Nanobody mutants against the NfeD-like C-terminal, partner-binding domain

Target, NfeD-like C-terminal, partner-binding (possibly one domain of the full protein): MHSDLSPSGRTGVLLVGTRGQRGPGEVLIRIRGGLETFLAWSDTELPKGTTVLVVDTRGRRTVDVVAWDASEPTS
Starting nanobody (VHH), with residues counted straight along the chain: EVQLQESGGGLVQAGGSLRLSCAASGRTSRNIIMGWFRQAPGKEREFVAEINWAIGSAYYADSVKGRFTISRDNAKNTVYLQMNSLKPEDTAVYYCAAAPVGRFEFAYWGQGTQVTVSS

This is the structural model for those sequences.
Amino acid sequence: MHSDLSPSGRTGVLLVGTRGQRGPGEVLIRIRGGLETFLAWSDTELPKGTTVLVVDTRGRRTVDVVAWDASEPTS
Amino acid sequence: EVQLQESGGGLVQAGGSLRLSCAASGRTSRNIIMGWFRQAPGKEREFVAEINWAIGSAYYADSVKGRFTISRDNAKNTVYLQMNSLKPEDTAVYYCAAAPVGRFEFAYWGQGTQVTVSS
């Protein structure tokens, strides 16, 4: 199965915070070995600098994101 | 603090298959992207594939889509690159790499394993 056909699963960092339903932010995503910027919507406001997971794509370089909250081991 | 060791390289005829492995050791986290890169003589290192360790989502360079598959085995802390339908232009040193999620640069690199595809 070619998972590169999936519209979701990429991670990125917000360059412009989201404003929930009031407006999108901008997310920087690593894609095909490079960096590309997409418009990003989320259900809640997420500030600039937040690491996010893309959970859906809408086309026209627009994605739905959630905060990336996977736990890390303490050092 | 992640150490990466590639294995599985070798000589294979065009049309053949080869599976590369990358064992990760040291302090590990599910919050990591694992990837494969390759570098042929006289060329710049190029992206081949990557996988998000936590969720298993994978992405590929156009030149390898449909022929290569990246996967992971949580129990063995190992990432694989299955390479099918190999072509002479796939000849390169293949590097395993890792990046923390939220970073765009791959910070950890293995030493590389040679893959040579003869015509």
Everything below, structures and outcomes alike, was computed by a structure prediction model, and none of it has been checked by experiment.

1. The first mutant carried E50I and Y59F, both in CDR2, and it ranked lower than the starting design. The mutations replaced a negatively charged side chain with a nonpolar one and removed the hydroxyl from a tyrosine ring. The model had not settled on a trustworthy pose for the starting nanobody, and it did not find one here either, so there are no reliable contacts to explain the drop. The starting design remained the running best.

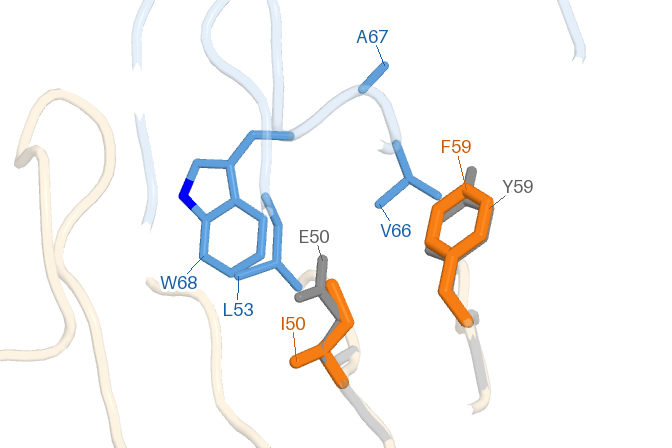
Close-up of E50I and Y59F, with the old binder laid onto the new pose: old side chains gray, new ones orange, and target residues Leu53, Val66, Ala67 and Trp68 blue. Only one of the repeated predictions is pictured each time, with dashes for its possible hydrogen bonds; the text counts only contacts that most of the models share.

2. F104Y, a single mutation in CDR3, was predicted to be harmful when made in the starting design. It keeps the aromatic ring and adds a hydroxyl, which is a modest change on paper. The model was unsure how the binder sat both before and after, so the contacts cannot say why the ranking fell. The starting design was kept.

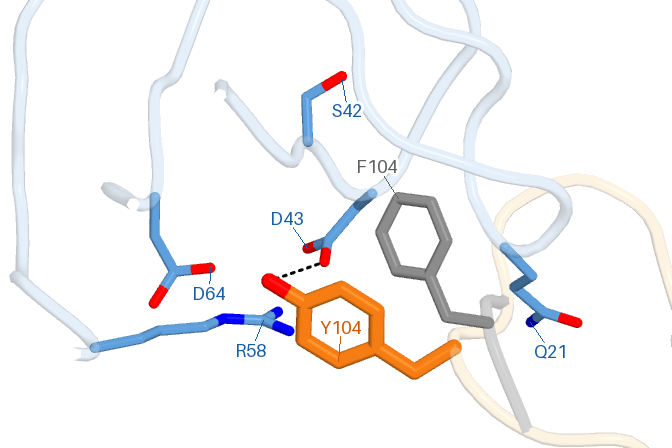
Close-up of F104Y, with the old binder laid onto the new pose, near target residues Gln21, Ser42, Asp43, Arg58 and Asp64.

3. S29G in CDR1 was predicted to be harmless: the mutant ranked about level with the starting design. Glycine removes the small polar side chain of serine, but with no dependable pose on either side of the change, no contact could be called lost or gained. The mutation was not carried forward, and the starting design was still the running best.

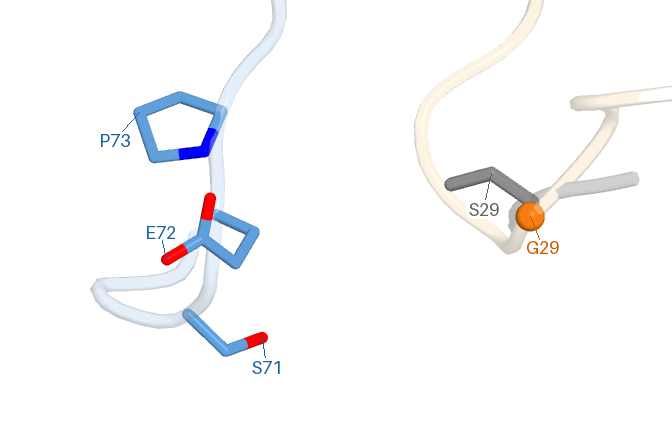
Close-up of S29G, near target residues Ser71, Glu72 and Pro73.

4. Y59F in CDR2, this time on its own, was predicted to stabilize the complex, and the mutant became the running best. The model now gave a pose it trusted, with the binder's Phe59 against Asp4, Gly9 and Arg10 of the target. A likely reason is that phenylalanine keeps the flat ring while dropping a polar hydroxyl that would be costly to bury. The first mutant held this same mutation and still ranked lower, which points to its partner, E50I, as the harmful half of that pair.

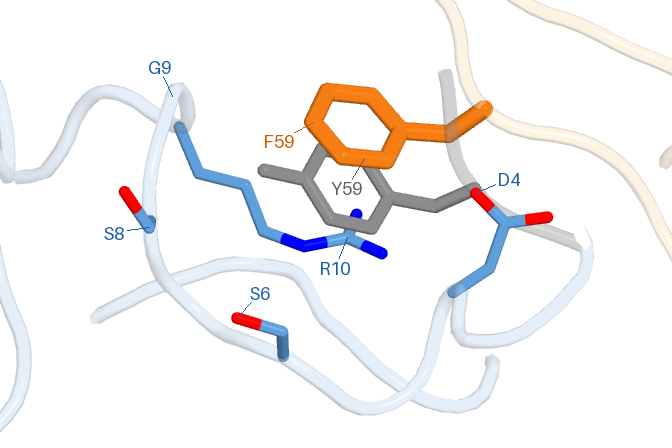
Close-up of Y59F, near target residues Asp4, Ser6, Ser8, Gly9 and Arg10.

5. E50M, again in CDR2, had a large negative predicted effect. In the running best, the binder's Glu50 formed a salt bridge with the target's Arg30, which lies in a strand. Methionine has no charge to offer that arginine, and the model no longer found a pose it could stand behind. Loss of the charge pairing is the probable cause, and it also fits the poor showing of E50I in the first mutant. The Y59F design stayed the running best.

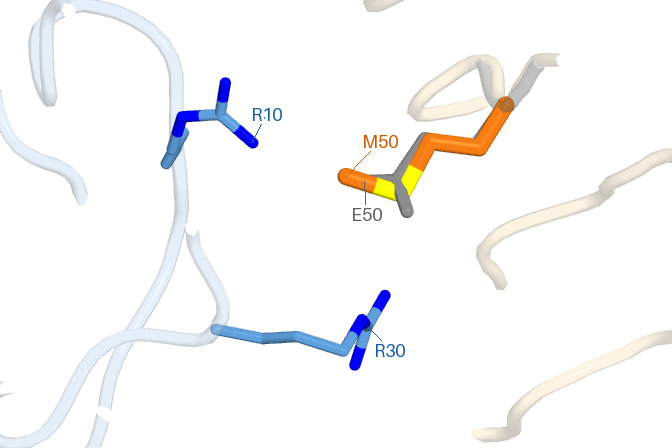
Close-up of E50M, with the mutant laid onto the earlier design's pose, near target residues Arg10 and Arg30.

6. N31I in CDR1 was predicted to destabilize the complex strongly. Asn31 of the binder had hydrogen-bonded to the target's Trp68 and rested against Ala70, both in loops. Isoleucine is about as large, but its side chain cannot hydrogen-bond, which probably explains why the trusted pose disappeared. The running best did not change.

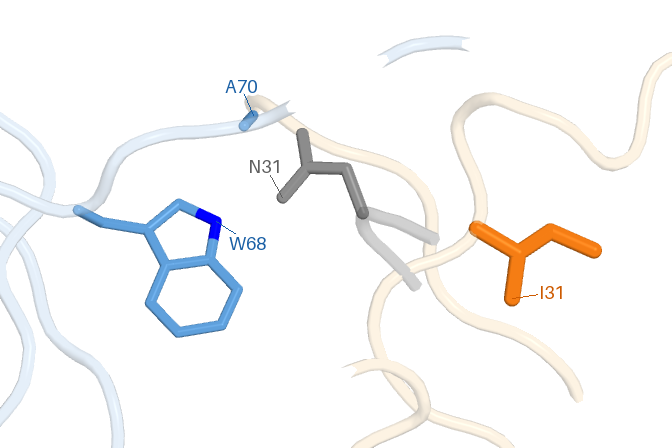
Close-up of N31I, with the mutant laid onto the earlier design's pose, near target residues Trp68 and Ala70.

7. S57Y in CDR2 and A99M in CDR3 were made together, and this mutant ranked higher, replacing the Y59F design as the running best. Ser57 had only grazed the target's Gly9, whereas Tyr57 lay firmly against it. Ala99 had made no steady contact, whereas Met99 covered part of the target's Arg30. There were losses too: Asn31 no longer touched Ala70, and the backbone of Phe104 gave up a hydrogen bond to Arg30. The larger side chains probably made up for this by covering more of the target, though the pair does not show how much each contributed.

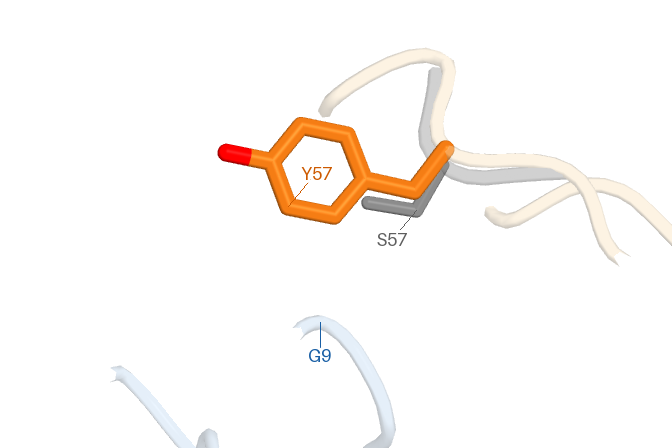
Close-up of S57Y, near target residue Gly9.

8. The double mutant F59Q and F106L, in CDR2 and CDR3, was predicted to be very harmful. Phe59 had been packed against the target's Gly9 and Arg10, and Phe106 against its Arg30. Neither replacement is aromatic, and the model lost confidence in the pose. Giving up two rings that lay beside arginines is a reasonable explanation, but the two mutations cannot be separated. The S57Y and A99M design was kept.

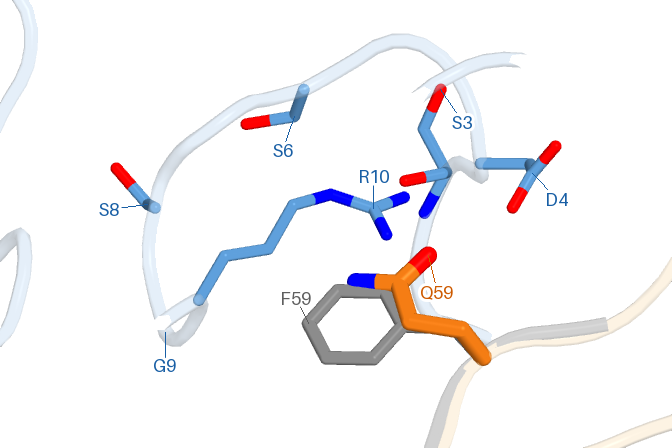
Close-up of F59Q, with the mutant laid onto the earlier design's pose, near target residues Ser3, Asp4, Ser6, Ser8, Gly9 and Arg10.

9. N52I and F59Y, both in CDR2, together ranked far lower than the running best. Asn52 had been packed on the target's Trp68, but Ile52 made only faint contacts with Gly9, Arg10, Thr11 and Trp68. Tyr59 still lay on Arg10, and its side chain gained a hydrogen bond to the backbone of Gly9. Elsewhere, the binder's Ile55 came away from Trp68. The weakened grip on that tryptophan may be the main cost, since the new hydrogen bond clearly did not compensate. The running best was unchanged.

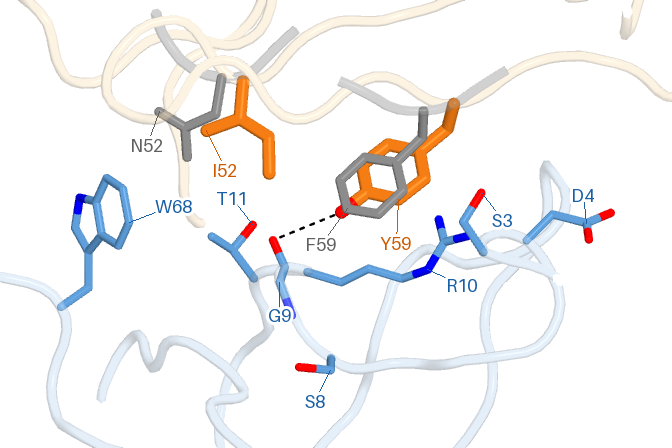
Close-up of N52I and F59Y, near target residues Ser3, Asp4, Ser8, Gly9, Arg10, Thr11 and Trp68.

10. N31S in CDR1 and F59I in CDR2 made another pair with a large negative predicted effect. Before the change, Asn31 hydrogen-bonded to the target's Trp68 and Phe59 covered Gly9 and Arg10. Afterwards, no trustworthy pose was left. Serine can still hydrogen-bond and isoleucine is still nonpolar, but both are smaller than what they replaced, so they may not have filled the same space. Which of the two did more damage is unknown, and the running best stood.

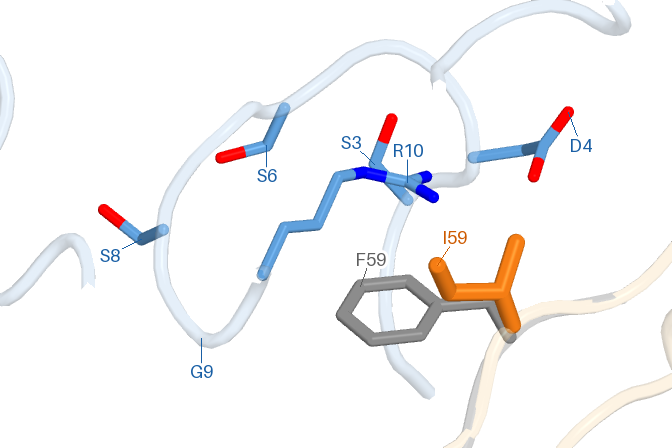
Close-up of F59I, with the mutant laid onto the earlier design's pose, near target residues Ser3, Asp4, Ser6, Ser8, Gly9 and Arg10.

11. R30T in CDR1, combined with F104G in CDR3, was predicted to destabilize the complex by a wide margin. The binder's own Arg30 had made only slight contact with Pro73 and Thr74 of the target. Phe104 had much more to lose, as it sat on a nonpolar patch formed by Val13, Leu28 and Leu35. Glycine has no side chain to cover that patch, so F104G is the likelier culprit, although no mutant tested it alone. The running best was retained.

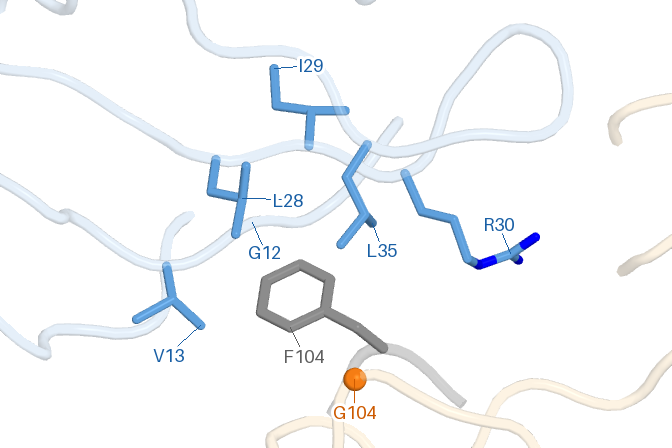
Close-up of F104G, with the mutant laid onto the earlier design's pose, near target residues Gly12, Val13, Leu28, Ile29, Arg30 and Leu35.

12. With Y57S and F59Y, both in CDR2, the mutant ranked lower than the running best, though without a collapse. The pose held, and on paper the contacts even improved. The side chain of Ser57 hydrogen-bonded to the backbone of the target's Gly9, while that of Tyr59 did so to the backbones of Ser8 and Arg10 and still covered Gly9 and Arg10. The listed contacts therefore don't account for the decline. They do warn that extra hydrogen bonds need not mean a better predicted binder. Neither mutation was carried forward.

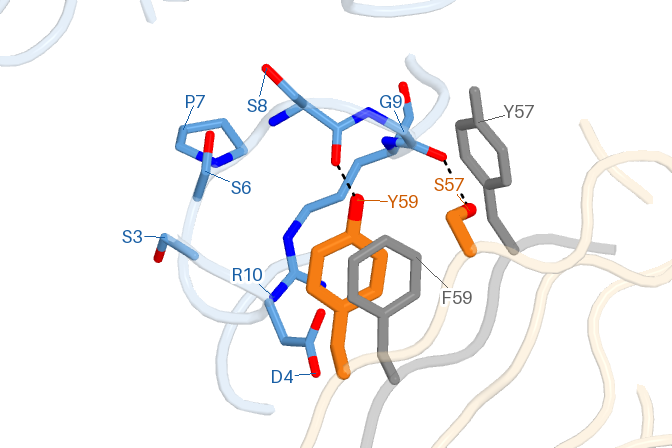
Close-up of Y57S and F59Y, near target residues Ser3, Asp4, Ser6, Pro7, Ser8, Gly9 and Arg10.

13. N52L in CDR2 and M99Q in CDR3 were predicted to be very harmful as a pair. Asn52 had rested on the target's Trp68 and Met99 on its Arg30, and both contacts went when the model lost the pose. Each mutation swaps polar for nonpolar or the reverse at similar size, so polarity probably matters at one or both positions. The running best stayed the same.

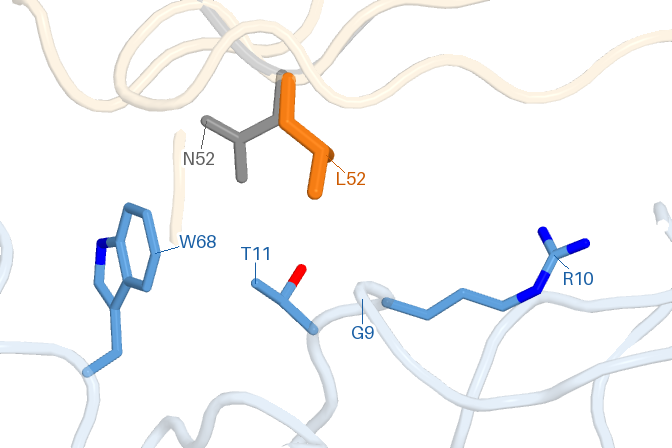
Close-up of N52L, with the mutant laid onto the earlier design's pose, near target residues Gly9, Arg10, Thr11 and Trp68.

14. I33Y, a lone mutation in CDR1, ranked far lower. Ile33 made only light contact with the target's Thr11 and Arg30, so little direct binding was at stake. Tyrosine is considerably bulkier, and the likeliest explanation is that there was no room for it. No dependable pose survived, and the running best was not replaced.

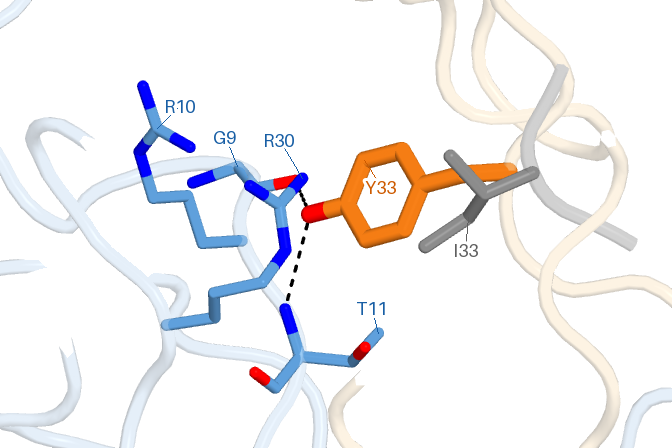
Close-up of I33Y, near target residues Gly9, Arg10, Thr11 and Arg30.

15. Y57V in CDR2 and F104Y in CDR3 together had a positive predicted effect, and this mutant became the running best. Val57 kept the contact with the target's Gly9 and added His2. Tyr104 stayed on Val13, Leu28 and Leu35, and its side chain gained hydrogen bonds to the backbones of Val13 and Leu28. Asn31 also regained Ala70, Phe59 reached Asp4, and the backbone of Tyr60 hydrogen-bonded to Asp4. F104Y had ranked lower in the starting design, so its value seems to depend on the surrounding design, and the credit here has to be shared with Y57V.

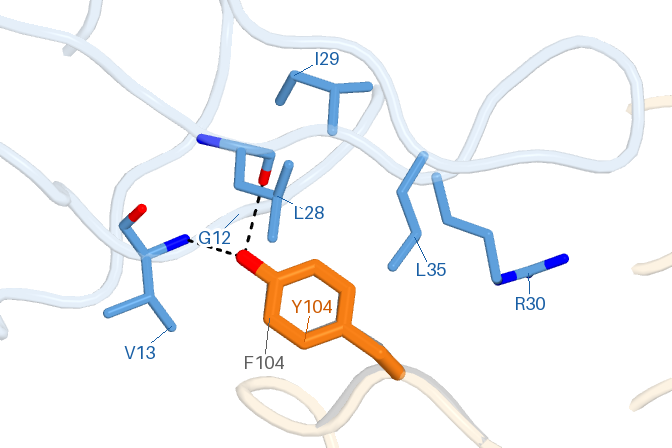
Close-up of F104Y, near target residues Gly12, Val13, Leu28, Ile29, Arg30 and Leu35.

16. N31E in CDR1 plus A54V in CDR2 was predicted to be strongly destabilizing. Asn31 had hydrogen-bonded to the target's Trp68 and touched Ala70, and Ala54 had lain against the same tryptophan. Glutamate brings a negative charge and valine brings extra bulk, either of which could have disturbed the fit around Trp68. The trusted pose was lost, and the mutant from paragraph 15 remained the running best.

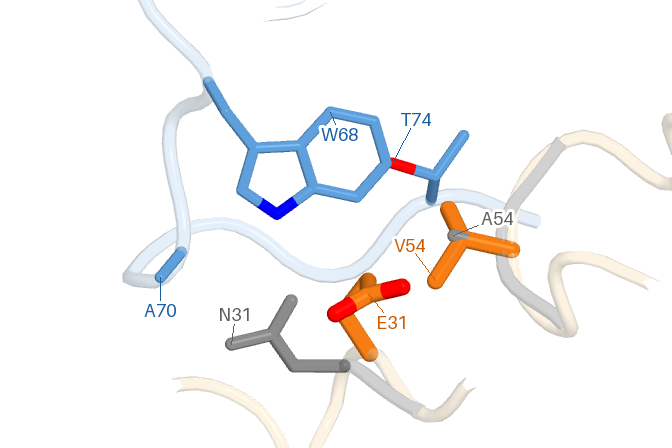
Close-up of N31E and A54V, with the mutant laid onto the earlier design's pose, near target residues Trp68, Ala70 and Thr74.

17. Y104N in CDR3, made alone, had a large negative predicted effect. Asn104 held on to the target's Leu35 but lost Val13 and Leu28, along with the hydrogen bonds to their backbones. Asparagine is polar and has no ring, so it is probably a poor cover for a nonpolar patch. The running best was left as it was.

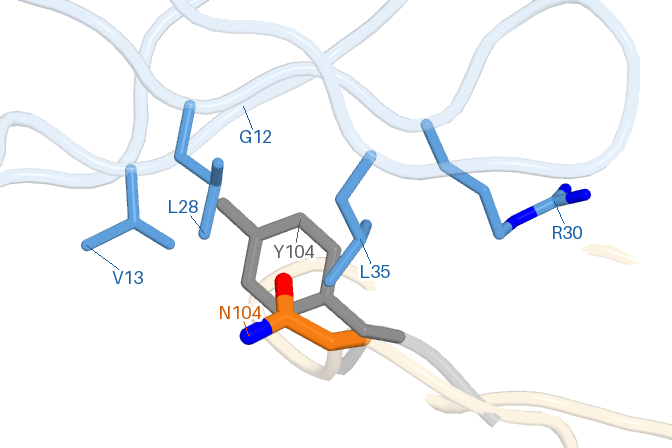
Close-up of Y104N, near target residues Gly12, Val13, Leu28, Arg30 and Leu35.

The best design overall was the mutant from paragraph 15, which carries S57V, Y59F, A99M and F104Y relative to the start and ranks far higher than it.
Final nanobody: EVQLQESGGGLVQAGGSLRLSCAASGRTSRNIIMGWFRQAPGKEREFVAEINWAIGVAFYADSVKGRFTISRDNAKNTVYLQMNSLKPEDTAVYYCAAMPVGRYEFAYWGQGTQVTVSS

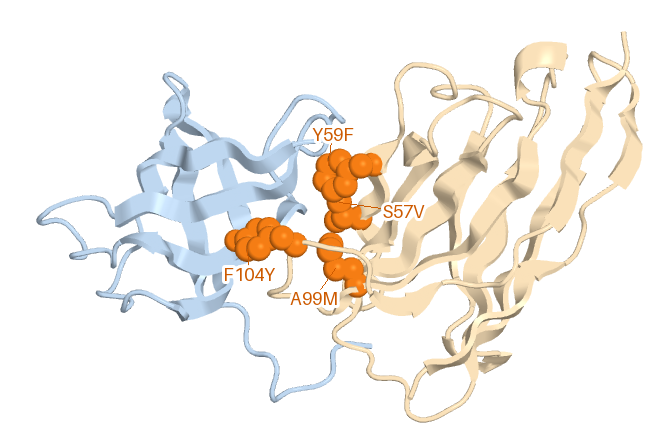
The whole final complex, with the target pale blue, the binder pale orange, and the side chains that differ from the start shown as orange spheres.

What does this target want from a binder? The predictions favor an aromatic residue at 104 over the target's Val13, Leu28 and Leu35. Tyrosine did best there in the final setting, while asparagine alone was very harmful. Position 59, beside Asp4, Gly9 and Arg10, favors phenylalanine. Tyrosine, glutamine and isoleucine all ranked lower, though the last two were tested only in pairs. Position 50 needs a negative charge for the target's Arg30, and Met99 and Phe106 appear to help cover that same arginine.

Around Trp68, keep Asn31, since isoleucine alone cost a great deal and serine and glutamate failed in pairs. Asn52 and Ala54 also look best left alone, with less certainty because their mutations always had company. Valine at 57 suits His2 and Gly9 in the best design, but that position was never isolated either. Lys65, which forms a salt bridge with Asp4, and Val101, which lies on Thr11 and Trp68, were never varied, so keeping them is simply the cautious choice.

Avoid removing the charge at 50, adding bulk at 33, or trading the rings at 59 and 104 for non-aromatic side chains. And don't judge a mutation by its hydrogen bonds alone.